Sequence changes in a minibinder against an Rrf2 family transcriptional regulator

The target is an Rrf2 family transcriptional regulator from Bacillales; the sequence used may be one domain of it.

Target sequence: MQFSKSTGYALHALIHLARAQRGHNVGIKELSGLLGVSESYLSKIMSKLRQDGILRAVTGASGGYELARDADRITFQEVVQVVEGRQQLFECVNLNGHPGNKECLVKKVMNGAERQMYEYLEHHTIQSVLDSASIDNDSELSKK

Starting minibinder, 75 residues: GGGGEEEEEDDELTNLFYIEHPDALEEKYDAFLKEMYANRDLFESEEALEEYIDKKEDEMAKRRLAKYKEERKKQ

Nothing here was measured in a lab: the structures are computed, and each effect was called from how well a structure prediction model rated the interface.

Trial 1 made three changes to the starting binder: L16D and E26D in helix 1, and E57Q in helix 2. The combination came out ahead in the prediction, so all three were carried forward. L16 had rested on the target's T59. D16 kept that contact and added a side-chain hydrogen bond to the backbone of the target's G60, which a leucine cannot make. At 57, a salt bridge with the target's K44 gave way to simple packing against the same lysine. Residue 26 touched nothing steadily before or after, while the binder's I19 gained contact with the target's Y65. A polar side chain probably suits the exposed backbone near G60, but the trial doesn't separate L16D from its companions.

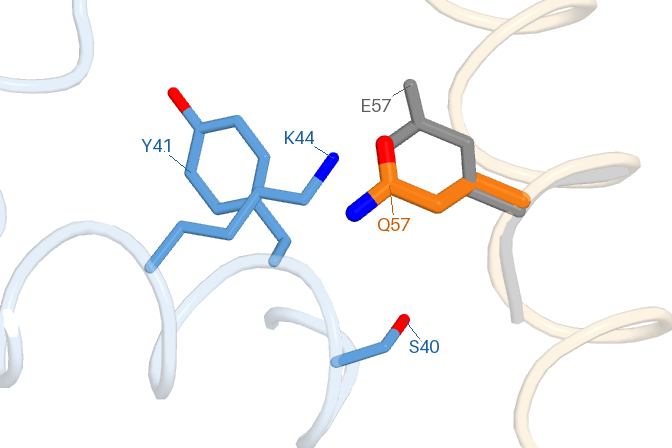
Close-up of E57Q with the target's S40, Y41 and K44; the old side chain is gray, the new one orange and the target's residues blue. Only one of the repeated predictions is pictured each time, with dashes for its possible hydrogen bonds; the text counts only contacts that most of the models share.

Trial 2 changed E20L, F32I and L33A in helix 1 and Y68F in helix 2. This set was predicted to be beneficial, and it joined the parent sequence. Only position 20 met the target. E20 had grazed T59, whereas L20 packed firmly against it. The likely reason is that leucine offers a greasy surface to the threonine's methyl group, where glutamate offered a charge with no partner. The other three positions had no steady target contact in either version, so any effect they had would have come from within the binder, and the contacts can't show it.

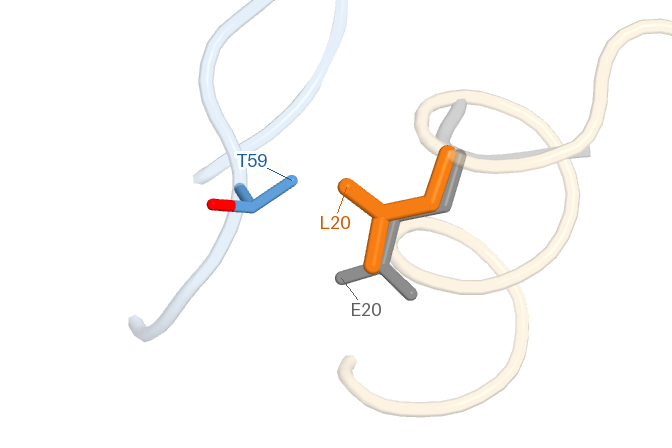
Close-up of E20L beside the target's T59.

Trial 3 took the parent sequence and applied N15V, D23E and L25K, all in helix 1. It ranked far lower, and the parent stayed as it was. In the parent, N15 packed on the target's G27 and its side chain hydrogen-bonded to the backbone of I28. D23 and L25 had no steady contact. With the changes in place, the binder was no longer placed reliably, so there are no new contacts to read. Valine's side chain can't form hydrogen bonds, which may be part of the problem, though the other two changes could share the blame.

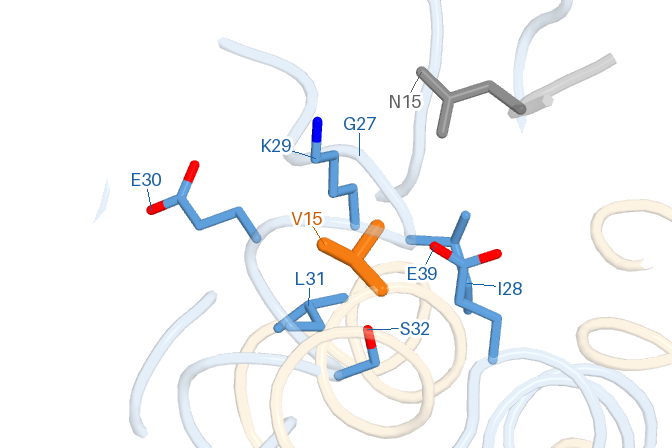
Close-up of N15V, laid onto the parent's pose, with the target's G27, I28, K29, E30, L31, S32 and E39.

In trial 4 the changes were E12G, D16Q and A24V, again all in helix 1. The prediction put this variant far behind the parent sequence, which was kept. E12 had packed on the target's G60 and A61 and hydrogen-bonded through its side chain to the backbone of A61. Glycine has no side chain to do either job, and only a faint touch remained. Q16 still rested on T59 but lost the hydrogen bond to the backbone of G60. N15 picked up a new one to the backbone of G63, evidently not enough to compensate. V24, like A24, had no steady contact.

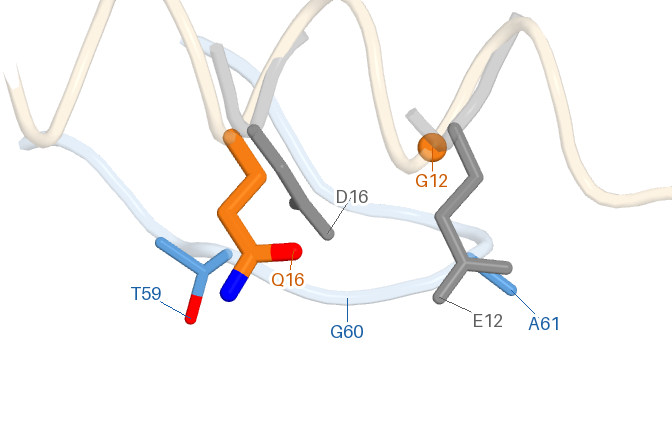
Close-up of E12G and D16Q with the target's T59, G60 and A61.

Trial 5 combined D11N and E12Y in helix 1 with Q57E in helix 2, the last one restoring the starting residue. Together they were predicted to be strongly deleterious, and none was kept. D11 had formed a salt bridge with the target's K29, E12 had held G60 and A61 as described above, and Q57 had only brushed the target's S40. The variant gave no dependable placement. Asparagine carries no charge to pair with K29, which plausibly hurt, but the trial can't say which change mattered most.

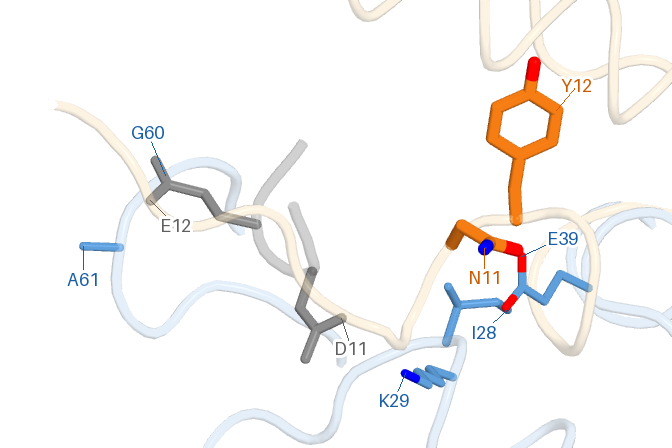
Close-up of E12Y and D11N, laid onto the parent's pose, with the target's I28, K29, E39, G60 and A61.

Trial 6 made four changes: D11Y and I19L in helix 1, Q57Y and D58T in helix 2. It came out far behind, leaving the parent sequence unchanged. Three of these positions had been working contacts. D11 paired with K29; I19 packed on A57, T59, G64 and Y65, with its backbone hydrogen-bonded to R50; and D58 packed on S38 and hydrogen-bonded to S40. Once more the binder's position could not be predicted with any certainty. Both aspartates lost their negative charge, a probable cost next to K29 at least, but four changes at once leave the cause open.

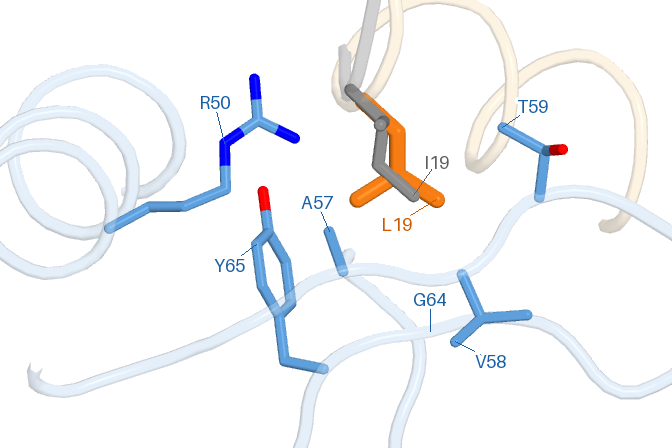
Close-up of I19L with the target's R50, A57, V58, T59, G64 and Y65.

Trial 7 tested N15D, L20A, D23I and L25R, all in helix 1. The prediction ranked it far lower, so the parent carried on. Two of the four had mattered at the interface: N15, with its packing on G27 and hydrogen bond to the backbone of I28, and L20, which packed on T59. No trustworthy pose came back for the variant. Alanine is much smaller than leucine and would be expected to cover less of T59, though that alone need not account for so large a drop.

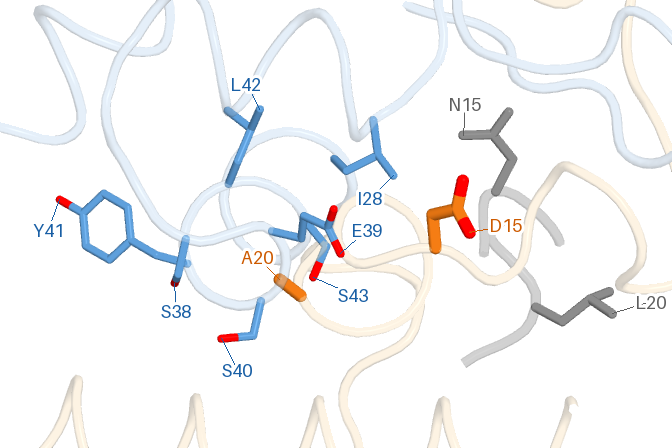
Close-up of N15D and L20A, laid onto the parent's pose, with the target's I28, S38, E39, S40, Y41, L42 and S43.

Trial 8 changed two neighbors in helix 1, H21K and P22A. The pair was predicted to be strongly deleterious and was dropped. This is hard to explain from the contacts, because H21 had no steady contact and P22 merely grazed the target's S47. The complex was not predicted with confidence, so nothing can be read from the new side chains. H21K did add a positive charge to a helix facing a target surface that includes R50, which might be unfavorable.

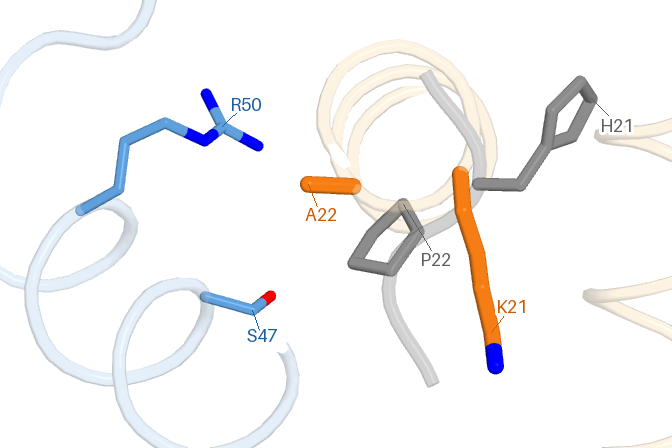
Close-up of P22A and H21K with the target's S47 and R50.

In trial 9 the changes were D16N and I19V in helix 1 and E47I in helix 2. The variant ranked far lower and was set aside, even though much of the interface survived. N16 kept both the packing on T59 and the hydrogen bond to the backbone of G60. V19 kept its backbone hydrogen bond to R50 but gave up G64 and Y65, touching V58 instead. I47 brushed the target's K5, and N15 traded its packing on G27 for a hydrogen bond to the backbone of V58. Valine is one carbon shorter than isoleucine, which may explain the lost reach, but the contacts don't fully explain the size of the drop.

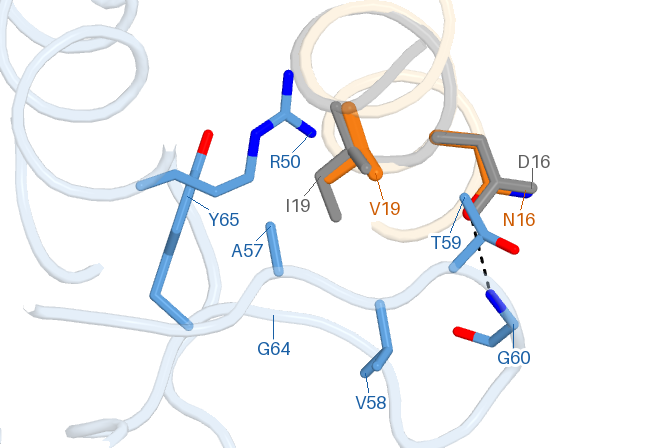
Close-up of I19V and D16N with the target's R50, A57, V58, T59, G60, G64 and Y65.

Trial 10 paired P22A in helix 1 with K73R in helix 2. It came out far ahead in the prediction, and both changes entered the parent sequence. Residue 22 itself changed little, with A22 lightly touching S47 and R50 where P22 had touched only S47, and residue 73 had no steady contact either way. The differences lay around it: D23 formed a salt bridge with R50, D26 hydrogen-bonded to S47, and Y29 hydrogen-bonded to S43. In exchange, I19 lost its backbone hydrogen bond to R50 and D58 its packing on S38. P22A had also been present in trial 8, so H21K is the likelier culprit there, though K73R is another difference between the two. The new polar contacts may have helped, but they don't prove why the gain was so large.

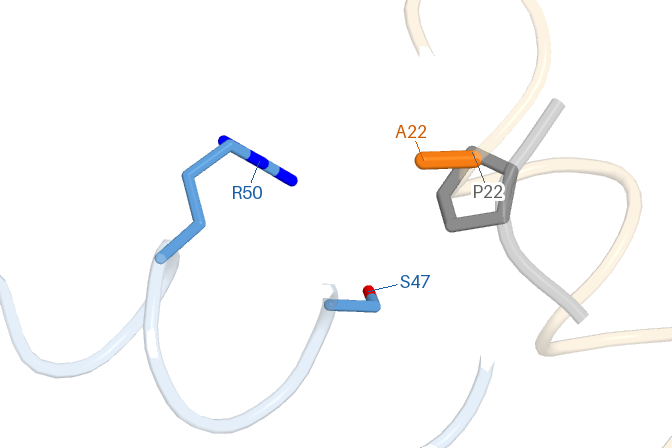
Close-up of P22A with the target's S47 and R50.

Trial 11 introduced E12Q and Y18E in helix 1. The result was far behind the new parent, which stood. Q12 still packed on G60 and A61 but lost the hydrogen bond to the backbone of A61. Y18 had been spread over I28, E39, S40 and S43; E18 kept only I28, gained a hydrogen bond to S43, and sat close to the target's E39. Two negative charges side by side repel, a probable reason for the fall. Contacts also disappeared elsewhere, including I19 with Y65, Y29 with S43 and D54 with Y41.

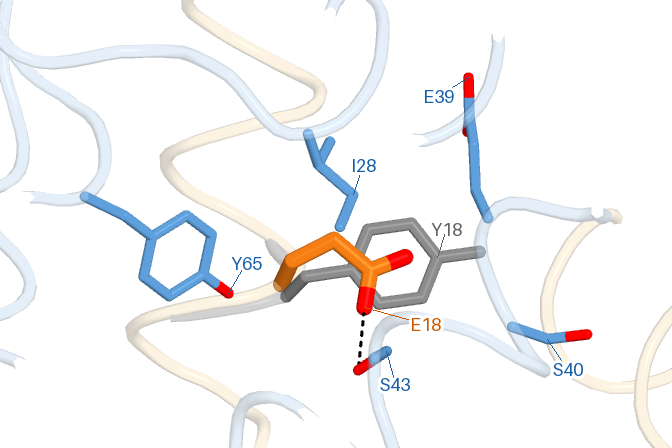
Close-up of Y18E with the target's I28, E39, S40, S43 and Y65.

Trial 12 tried D23P and K34E in helix 1. It was predicted to be neutral, about level with the parent, and was not adopted. P23 could not keep the salt bridge that D23 had made with R50, since proline has no charge. I19 regained its backbone hydrogen bond to R50, which may have offset the loss. Residue 34 had no steady contact in either form. The salt bridge at 23 therefore looks helpful at most, not essential.

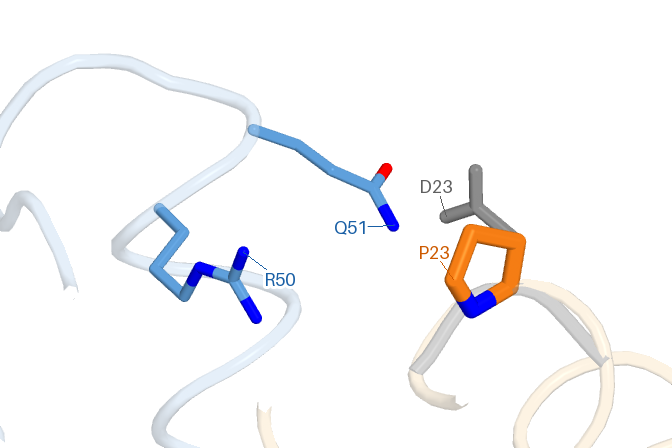
Close-up of D23P with the target's R50 and Q51.

Trial 13 changed E12A and Y18V in helix 1 and Q57N in helix 2. This one ranked lower, by a plain margin, and the parent was retained. A12 only skimmed G60 and A61 and lost the hydrogen bond to the backbone of A61. V18 held on to I28 and S43 but no longer reached E39 or S40. Q57 had packed on and hydrogen-bonded to K44, while N57 made only faint contact with S40 and K44. All three new side chains are smaller than the old ones, which fits the thinner contacts.

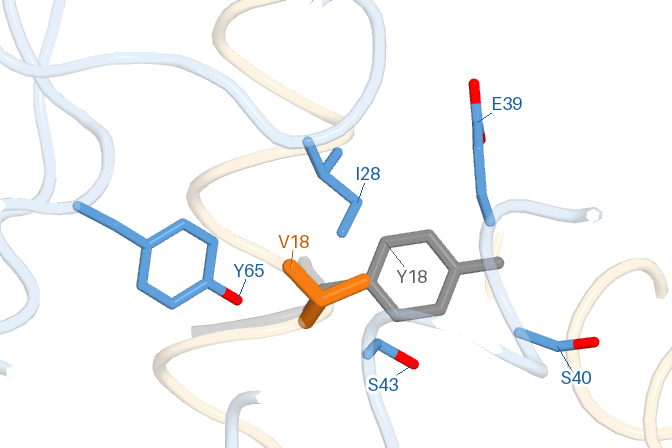
Close-up of Y18V with the target's I28, E39, S40, S43 and Y65.

Trial 14 combined I19L and D26H in helix 1 with D54I in helix 2. It came out behind in the prediction, and the parent remained. L19 packed on A57, V58, T59 and Y65, so it swapped G64 for V58 without an obvious loss. H26 lost the hydrogen bonds D26 had made to S47 and Q51. I54 still packed on Y41 but could not keep the salt bridge with K44, because isoleucine is uncharged. D23's salt bridge with R50 went too. New contacts from D11, N15 and D58 didn't make up the difference.

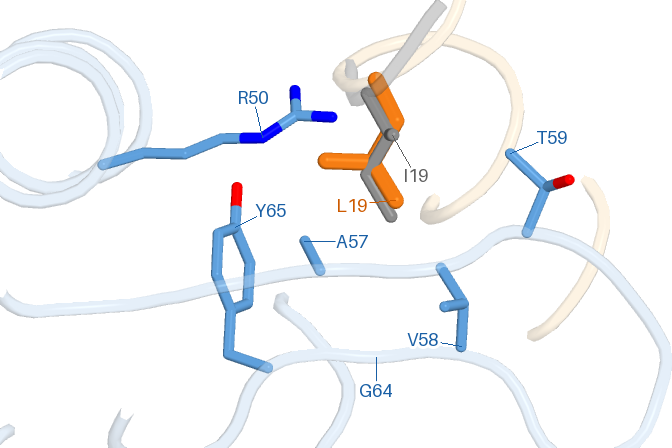
Close-up of I19L with the target's R50, A57, V58, T59, G64 and Y65.

Trial 15 placed T14N, A22K and D26T in helix 1. The prediction was strongly deleterious, and the parent sequence was kept. T14 had packed on K29, A22 had lightly touched S47 and R50, and D26 had hydrogen-bonded to S47 and Q51. The model found no pose it could stand behind. A lysine at 22 would put a positive charge near R50, a plausible source of repulsion, but the other two changes can't be excluded.

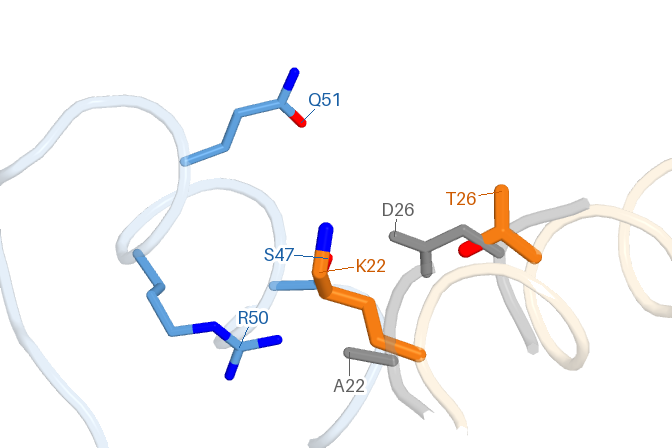
Close-up of A22K and D26T with the target's S47, R50 and Q51.

Trial 16 made the changes E12I and L20A in helix 1 and A61E in helix 2. It ranked far lower than the parent and was not carried forward. I12 packed on the target's A61 but lost G60 and the hydrogen bond to the backbone of A61, which a hydrocarbon side chain can't make. A20 barely met T59. The binder's E61 did gain packing and a hydrogen bond at S40, where its A61 had only grazed it. Meanwhile Y18 lost I28, and Y29 lost both S40 and S43, so the gain at 61 came with losses nearby.

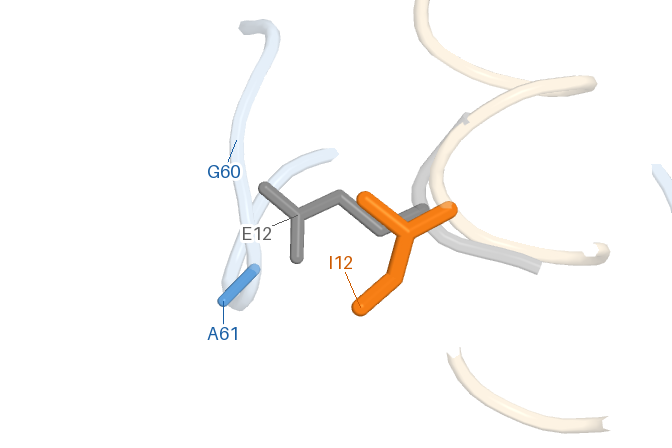
Close-up of E12I with the target's G60 and A61.

That was the last trial. The overall best is the parent sequence as it stood after trial 10, predicted to be far better than the starting binder. It carries L16D, E20L, P22A, E26D, F32I, L33A, E57Q, Y68F and K73R.

Best design: GGGGEEEEEDDELTNDFYILHADALDEKYDAIAKEMYANRDLFESEEALEEYIDKKQDEMAKRRLAKFKEERRKQ

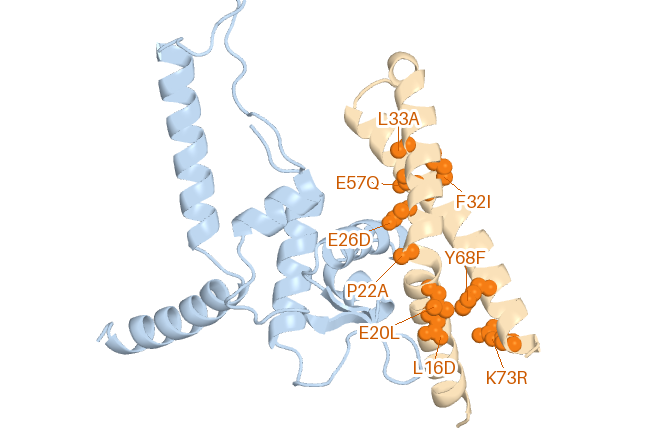
The whole final complex, with the target in pale blue, the binder in pale orange and the side chains that differ from the start as orange spheres.

What the predictions favor is a binder that lays helix 1 along the target and adds a few contacts from helix 2. Near the target's T59 to A61, they favor side chains that can hydrogen-bond to exposed backbone: E12 and D16. G, Y, Q, A and I at 12 all came with lower rankings, and at 16 glutamine lost the bond, while asparagine kept it in a variant that still fell behind. L20 covers T59 better than glutamate or alanine did. I19 fills the pocket around A57, T59, G64 and Y65, and neither leucine nor valine came with a gain.

At 18 a large aromatic is favored, spanning I28, E39, S40 and S43; valine was too small to cover them all, and glutamate met like charge at E39. N15 suits G27 and the backbone of I28, where valine and aspartate both came in losing sets. The target's lysines and arginine favor acids opposite them: D10 and D11 at K29, D54 at K44, and D23 at R50, although D23 proved dispensable. D26 and Q57 add polar contacts with S47, Q51 and K44. Position 22 seems to want something small.

The things to avoid are added positive charge near R50, an acid beside E39, and the loss of the polar groups at 12 and 15. The binder's K69 sits close to the target's K29 and was never varied, so it is an open question worth testing. Most changes were tried in groups, so these are leanings rather than proofs for any single residue.